# Side-chain choices for a minibinder against cytidylate kinase

The target is a cytidylate kinase from the Terrabacteria group, an enzyme that phosphorylates CMP. Its binding site is mostly helical, with contributions from strands and loops, and mixes charged side chains with nonpolar patches.

Target sequence: MHITITGNLGSGKSTICKILEDKYGFEIYSTGKVQRELARQMNMTTLEMNQLMCSDHKYDNMIDDTTARISRENPDKNIIFDSRLAWHFVEKSFKVFLAVDLNVAAERVMNDNRGTEEQYSSLEEAKEKLYMRAQTENVRYKDIYNLEYFDYSNYNLVVESTYSSPELIASTIMKEAKDYYALVADNHGQMVQTTRVLLSPKSLYKDEIGNEEADILKDKISVYEKAKERWDANLVDANLPEVKIIAEKNGDSYKILSGLEDVKAAREAGIPFLFTTLNNQ

Starting minibinder, 64 residues: MEGLTVEEKMMVIFDTMEDPAKQEEALDIALEALDATKDREDRKRLLRYYMILADFYDSGDFNQ

Co-folded model of the target and the binder:
Amino acid sequence: MHITITGNLGSGKSTICKILEDKYGFEIYSTGKVQRELARQMNMTTLEMNQLMCSDHKYDNMIDDTTARISRENPDKNIIFDSRLAWHFVEKSFKVFLAVDLNVAAERVMNDNRGTEEQYSSLEEAKEKLYMRAQTENVRYKDIYNLEYFDYSNYNLVVESTYSSPELIASTIMKEAKDYYALVADNHGQMVQTTRVLLSPKSLYKDEIGNEEADILKDKISVYEKAKERWDANLVDANLPEVKIIAEKNGDSYKILSGLEDVKAAREAGIPFLFTTLNNQ
Amino acid sequence: MEGLTVEEKMMVIFDTMEDPAKQEEALDIALEALDATKDREDRKRLLRYYMILADFYDSGDFNQ
Repeated sequence: MHITITGNLGSGKSTICKILEDKYGFEIYSTGKVQRELARQMNMTTLEMNQLMCSDHKYDNMIDDTTARISRENPDKNIIFDSRLAWHFVEKSFKVFLAVDLNVAAERVMNDNRGTEEQYSSLEEAKEKLYMRAQTENVRYKDIYNLEYFDYSNYNLVVESTYSSPELIASTIMKEAKDYYALVADNHGQMVQTTRVLLSPKSLYKDEIGNEEADILKDKISVYEKAKERWDANLVDANLPEVKIIAEKNGDSYKILSGLEDVKAAREAGIPFLFTTLNNQ
Repeated sequence: MEGLTVEEKMMVIFDTMEDPAKQEEALDIALEALDATKDREDRKRLLRYYMILADFYDSGDFNQ
């Protein structure tokens, strides 16, 4: 099976991809790996390849074309495509977007050793740079490629990494991918355009829940606590109440249009994900 | 960057990226070069190379 993974900067994508490789037997193709392998096949260094791409327009699409070719030529391999636009170029893939709270992303980036000693002077500076970079890139993707990178309908799964372990995210991706490819098999091997959005109750509702409100919700909290007791990392959402959670995304916050009491109760019970319908994504 | 060809701009960006301590600076230079470029085809080339470099930065591939 082929999976493409992209997401918000600082989402923990590298850690999750590593778990999918080590525990679930995937081969990872990053943009850098694709470039290094293509350079080796052409008997040149990556520096020589970059210089070649600078000097001649016919090589402009070489990395993207190679990424798509790797997928077409290896249909029987378990492959993760770890790149920003692989979801667009790799037609036959389960397409994952990793969402993360901007504050958590900023903390992760400040603590990340990405081959530089340069550090942000504050969490707020890191947050602003991440936001500006993401918005600037999205405007250019739209202008140049006519792509809406943050349109969740591009993806088969949107899953939030803010409050969940990398292991839980990886097992969730695997369950959703298996279910998706079962659907593809029932659709005569043709890819299906479906989107599931899994968000943390903690991200959906960030305000304090006082003792009086928690007492009013106690019976609903108990329902979610019982569902959590049956929780298995391989059975995401299997025991949850059938309630439609409808929300609007506004930056890092959400306006809950339907199911607010269930969001609050699920948060108090420590439920990791709720299936959410986003009206504006 | 004003007055440089797209190829000259790309070379400045790659030279900056070869220093592990300047990777974020190189991305900022690439965005500045993109904003200073008026020709639509040259903008497409610069954006494509920016996306490749951003993928390297996000994955930590620069040191390999």

In the starting design, binder helix 1 lies against target N50, Q51 and C54, while helix 2 runs past target R133 and R140. Helix 3 spans the site, reaching target T31, D60, R84 and Y145.

Every structure and binding outcome described here comes from computational prediction rather than measurement. Each variant is made from the running best and compared with it, beginning with the starting design.

## 1. E7R, F14V and L34F

Together, E7R, F14V and L34F leave predicted affinity about the same. Binder R7 settles against target C54, and F34 reaches target I144 as well as R140. The smaller V14, however, loses its packing against target N50 and C54. Gains and losses may cancel, or each may matter little.

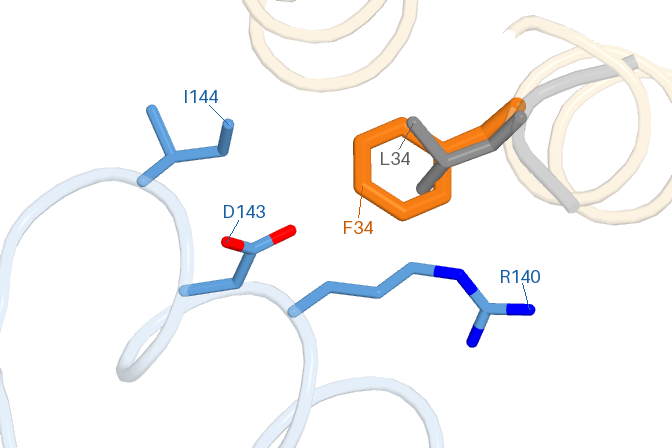
Binder L34F near target R140, D143 and I144, with the old side chain gray, the new one orange and target residues blue. Dashes in these pictures mark polar contacts in a single prediction; the text follows the consensus of the predictions, so the two can differ.

## 2. E24D, D42E and N63F

The variant carrying E24D, D42E and N63F ranks level with the running best. Binder D24 keeps the hydrogen bond to target Y120, escapes the like charge of E118 and forms salt bridges with K129 and R133. Binder E42 and F63 make little or no contact. The improved charge pairing brings no evident net benefit.

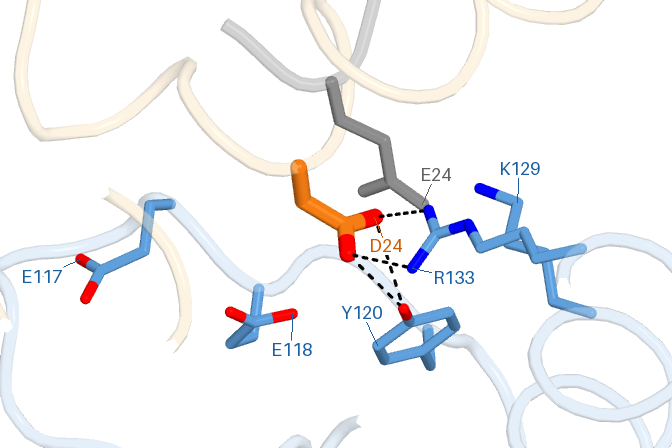
Binder E24D among target E118, Y120, K129 and R133.

## 3. E18F, R45Y and Y50Q

Combining E18F, R45Y and Y50Q is predicted to impair binding. Beforehand, binder E18 grazes target L47, binder R45 pairs with target D60, and binder Y50 hydrogen-bonds to target E137. The variant cannot be placed reliably on the target, so its contacts are unknown, and no single substitution can be blamed.

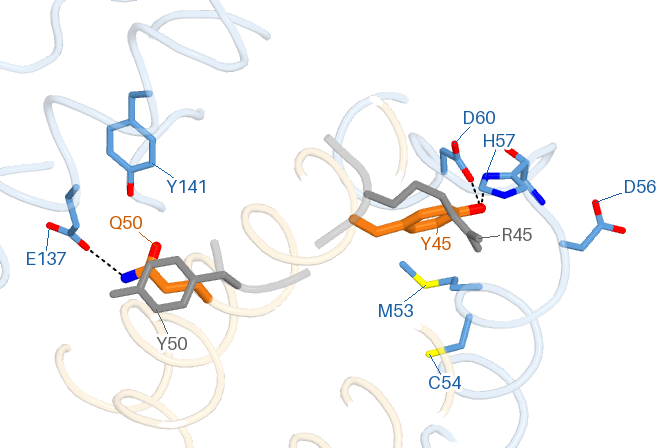
Binder R45Y and Y50Q with target H57, D60 and E137.

## 4. A54Y, D55H and D58S

With A54Y, D55H and D58S, the ranking is essentially unchanged. Binder Y54 rests on target R84, as alanine does. Binder H55 trades hydrogen bonds with target T31 and R84 for one to the G32 backbone. Binder S58 gives up the salt bridge to target R84 but makes a backbone hydrogen bond with R114, so the new contacts may compensate for the old.

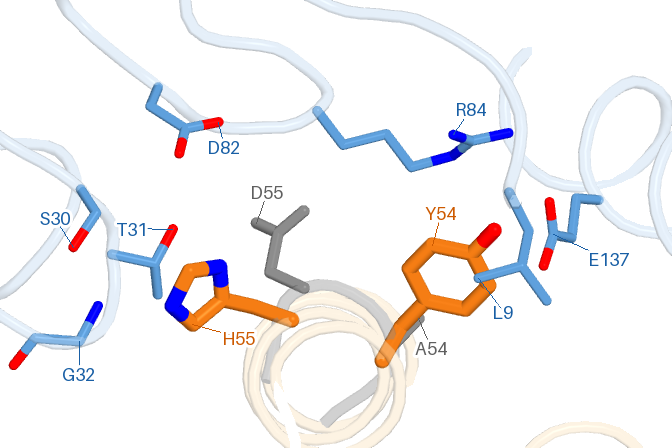
Binder D55H and A54Y beside target T31, G32 and R84.

## 5. D61W

D61W has little effect on predicted affinity. The binder's aspartate hydrogen-bonds to target S30 and pairs with R36, whereas tryptophan lies against target G32, R36 and T46. This looks like an even exchange of polar contacts for packing.

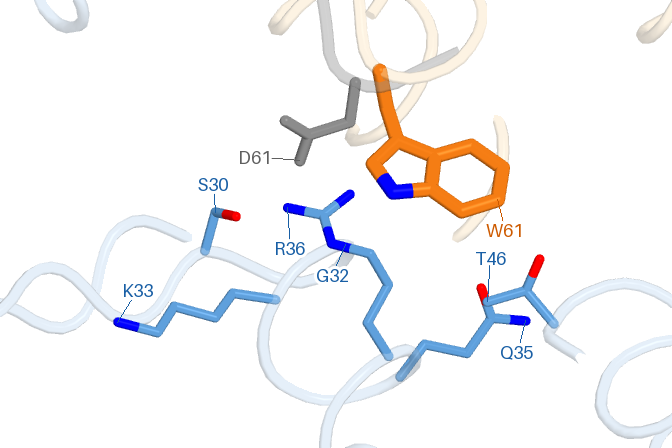
Binder D61W near target S30, G32, R36 and T46.

## 6. F14T, R43N and R48F

F14T, R43N and R48F together rank alongside the running best. Binder T14 retains only glancing contact with target N50 and C54, and binder N43 loses the salt bridge to target D143. Binder F48 still packs against target D60 and N61, without arginine's polar bonds. The contacts do not explain why these losses are tolerated.

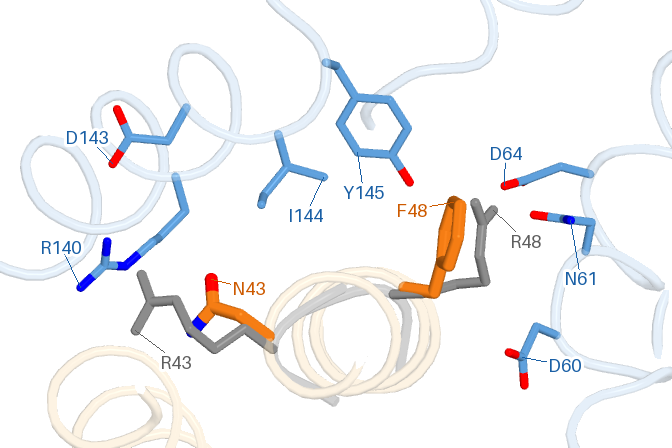
Binder R48F and R43N with target D60, N61, D64 and D143.

## 7. L27Q

Predicted affinity holds steady with L27Q. The binder's leucine leans on target R133, while glutamine only brushes it, which suggests that this packing contributes little.

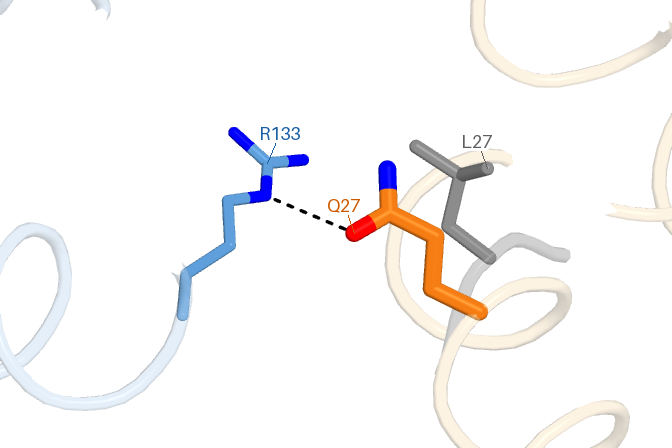
Binder L27Q next to target R133.

## 8. Y57W

Y57W is predicted neither to improve nor to impair binding. The binder's tyrosine skims target R114, Y120 and R133, and the larger tryptophan reaches target L9. Contacts elsewhere are both gained and lost, with no apparent net advantage.

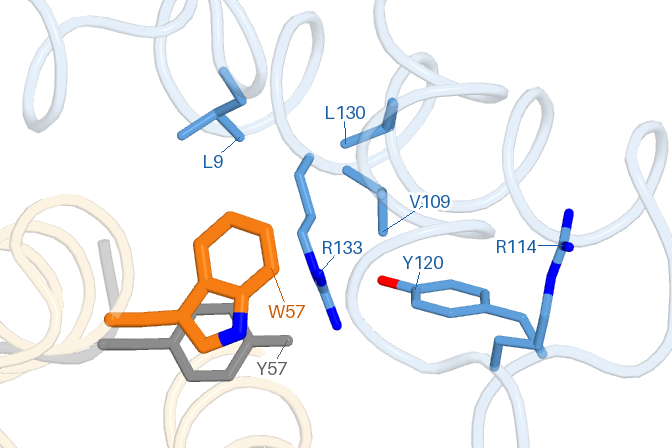
Binder Y57W among target L9, R114, Y120 and R133.

## 9. E18L

With E18L, predicted affinity is far higher, and this variant becomes the running best. Binder position 18 makes only light contact with target L47 before and after. Elsewhere, binder N63 gains hydrogen bonds to target T46 and the L47 backbone, and binder F14 replaces M11 against target Q51.

Removing a charge beside a nonpolar side chain plausibly lowers the cost of shedding water and lets neighboring residues settle. The direct contact alone does not explain so large a gain.

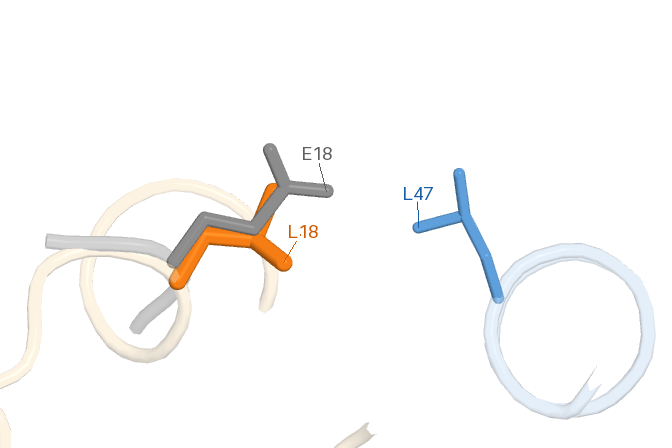
Binder E18L next to target L47.

## 10. R45S

R45S ranks about equal to the running best, which now carries L18. The binder's arginine lies along target H57 and D60 and forms a salt bridge with the latter. Serine offers a hydrogen bond to D60 instead, so a positive charge appears dispensable here.

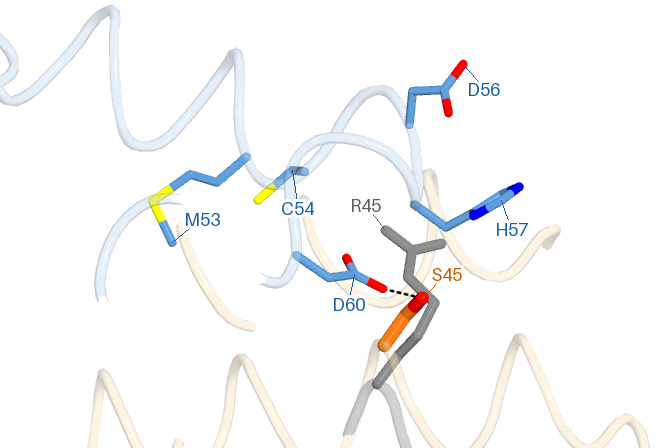
Binder R45S near target C54, H57 and D60.

## 11. L34K

L34K leaves the predicted stability of the complex about the same. The binder's lysine preserves the packing against target R140 and adds a salt bridge to target D143. It also brings a positive charge close to R140, and that repulsion may offset the attraction.

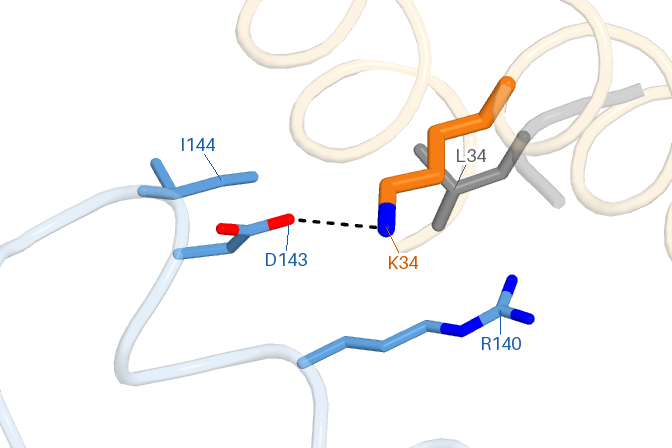
Binder L34K beside target R140, D143 and I144.

## 12. D55Q

D55Q is predicted to destabilize the complex. Glutamine keeps aspartate's packing and its hydrogen bonds to target T31 and the R84 backbone. Nearby, however, binder A54 and D58 lose their contacts with target R84, and D58 replaces binder D28 in pairing with target R133.

The longer, neutral side chain may disturb the fit around R84. Lost charge is an incomplete explanation, since variant 4 removes both binder D55 and D58 without a net penalty.

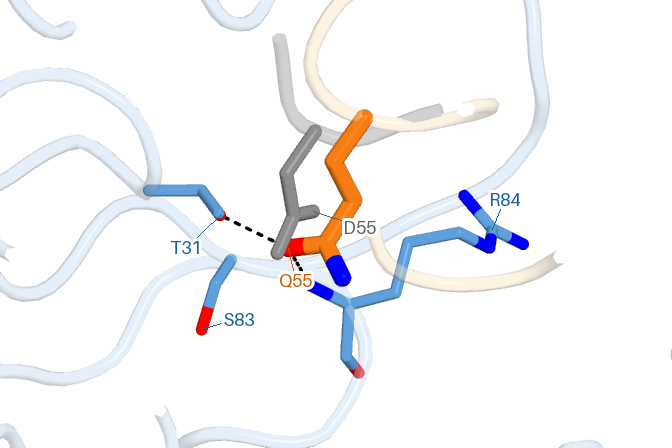
Binder D55Q with target T31, S83 and R84.

## 13. F14L

F14L is predicted to improve binding and joins E18L in the running best. Leucine keeps the packing against target N50, Q51 and C54 while releasing target L47, and binder M11 regains contact with target Q51.

Leucine may be large enough to cover this patch while leaving room for its neighbors. The shorter valine and threonine scarcely reach it, although they appear only in combined variants that lack L18.

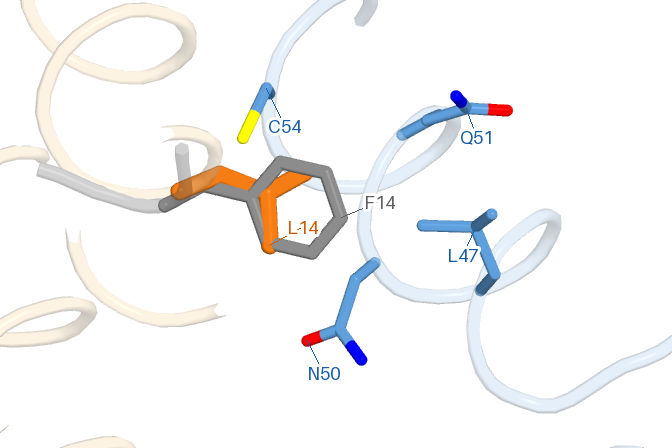
Binder F14L near target L47, N50, Q51 and C54.

## 14. D28N, R40W and M51L

The combination of D28N, R40W and M51L makes no clear difference to the ranking. Binder N28 loses the salt bridges to target K129 and R133. Binder W40 exchanges polar bonds with target D143 for packing against D143 and I144, and binder L51 keeps target Y141 but leaves R84. These salt bridges seem replaceable, at least in this combination.

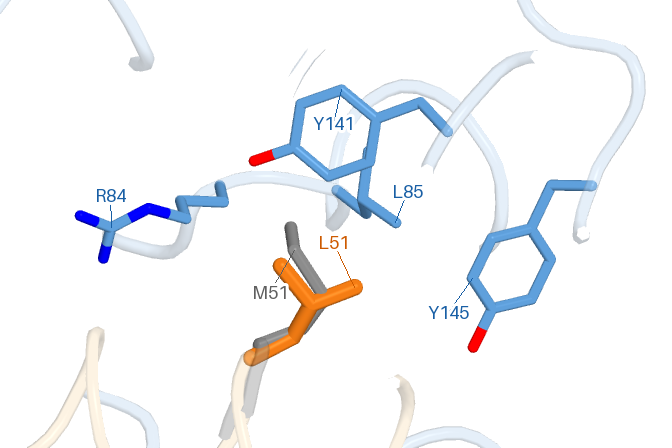
Binder M51L among target R84, L85, Y141 and Y145.

## 15. Y50H

Y50H gives about the same predicted affinity. The binder's tyrosine touches and hydrogen-bonds to target E137, whereas histidine has no persistent partner. That bond therefore seems unnecessary, though new packing of binder L47 and M51 against target Y141 and Y145, respectively, may compensate.

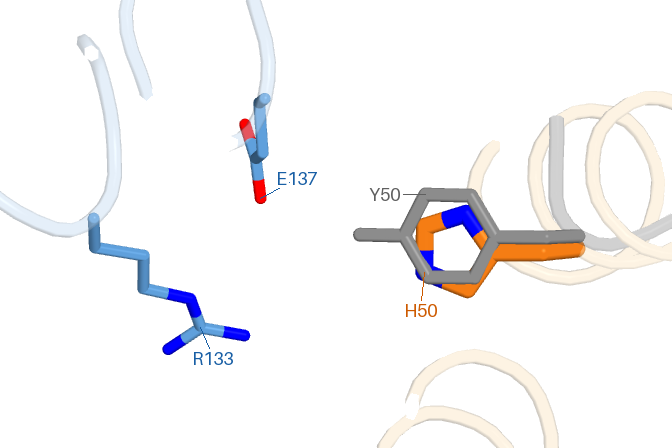
Binder Y50H near target R133 and E137.

## 16. Y50D

Predicted affinity is far lower with Y50D. Aspartate loses the contact with target E137 and forms a salt bridge with target R140. Meanwhile, binder D35 loses its own bridge to R140, binder R43 parts from target D143, and binder L31 leaves target T136.

Since histidine gives up the E137 contact without penalty, the likelier cause is the added negative charge, which may repel E137 and compete for R140. A new salt bridge can come at the expense of existing ones.

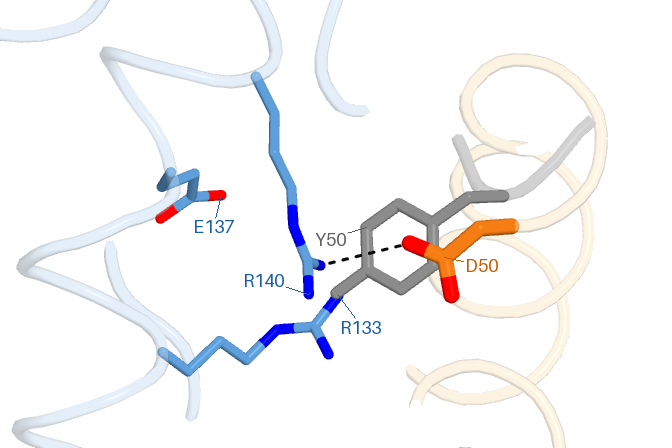
Binder Y50D with target R133, E137 and R140.

## 17. D15N, R45H and R48K

The variant with D15N, R45H and R48K ranks higher, and all three substitutions are carried forward. Binder H45 replaces the salt bridge to target D60 with a hydrogen bond and extends its packing to C54 and D56. Binder K48 loses the bridge to target D64 and the hydrogen bond to Y145, but still bonds to N61 and lies against D60 and Y145.

Binder Y49 also gains packing against target N50 and M53, while position 15 has no lasting target contact in either form. A closer fit of helix 3 may explain the gain, but no substitution can be credited alone.

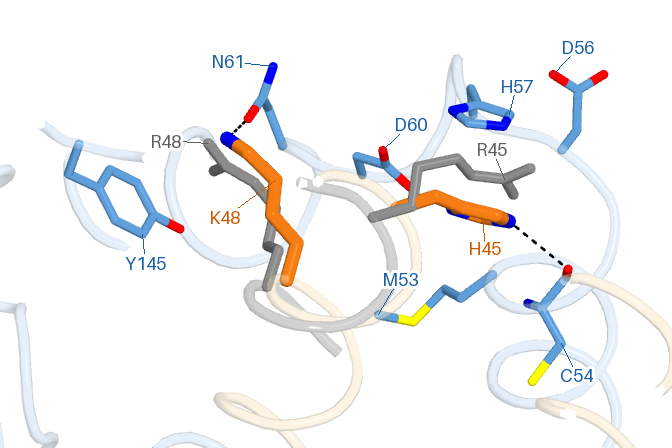
Binder R45H and R48K beside target C54, D56, H57, D60, N61 and Y145.

## What this target wants from a binder

The overall best is variant 17, which carries F14L, D15N, E18L, R45H and R48K. It ranks far higher than the start, and its interface is predicted with confidence.

Final sequence: MEGLTVEEKMMVILNTMLDPAKQEEALDIALEALDATKDREDRKHLLKYYMILADFYDSGDFNQ

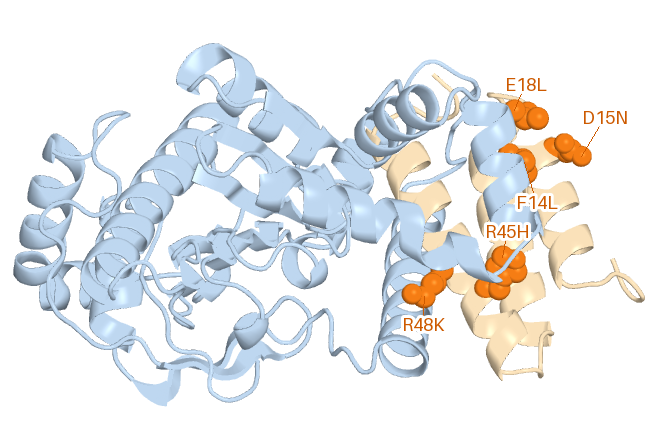
The final complex, with the target pale blue, the binder pale orange and side chains that differ from the start as orange spheres.

The predictions most clearly favor leucine at binder positions 14 and 18, facing the target surface formed by L47, N50, Q51 and C54. Each is supported by a single substitution. Near target D60 and N61, they favor binder H45 and K48, which combine packing with hydrogen bonding, though the evidence applies only to the set that includes N15.

The rest of the modelled interface relies largely on helix 3. Binder L47, M51, I52 and F56 supply nonpolar packing, while the acidic D55 and D58 engage target R84. On helix 2, acidic binder residues meet target K129, R133 and R140. Binder positions 27, 34, 57 and 61 tolerate the substitutions tried, without predicted benefit.

The predictions argue against glutamate at binder position 18, glutamine at 55 and aspartate at 50, where tyrosine or histidine fares better. They also disfavor E18F, R45Y and Y50Q in combination. Overall, they favor medium-sized nonpolar side chains on helix 1 and well-fitted polar contacts on helix 3 over extra bulk or additional salt bridges.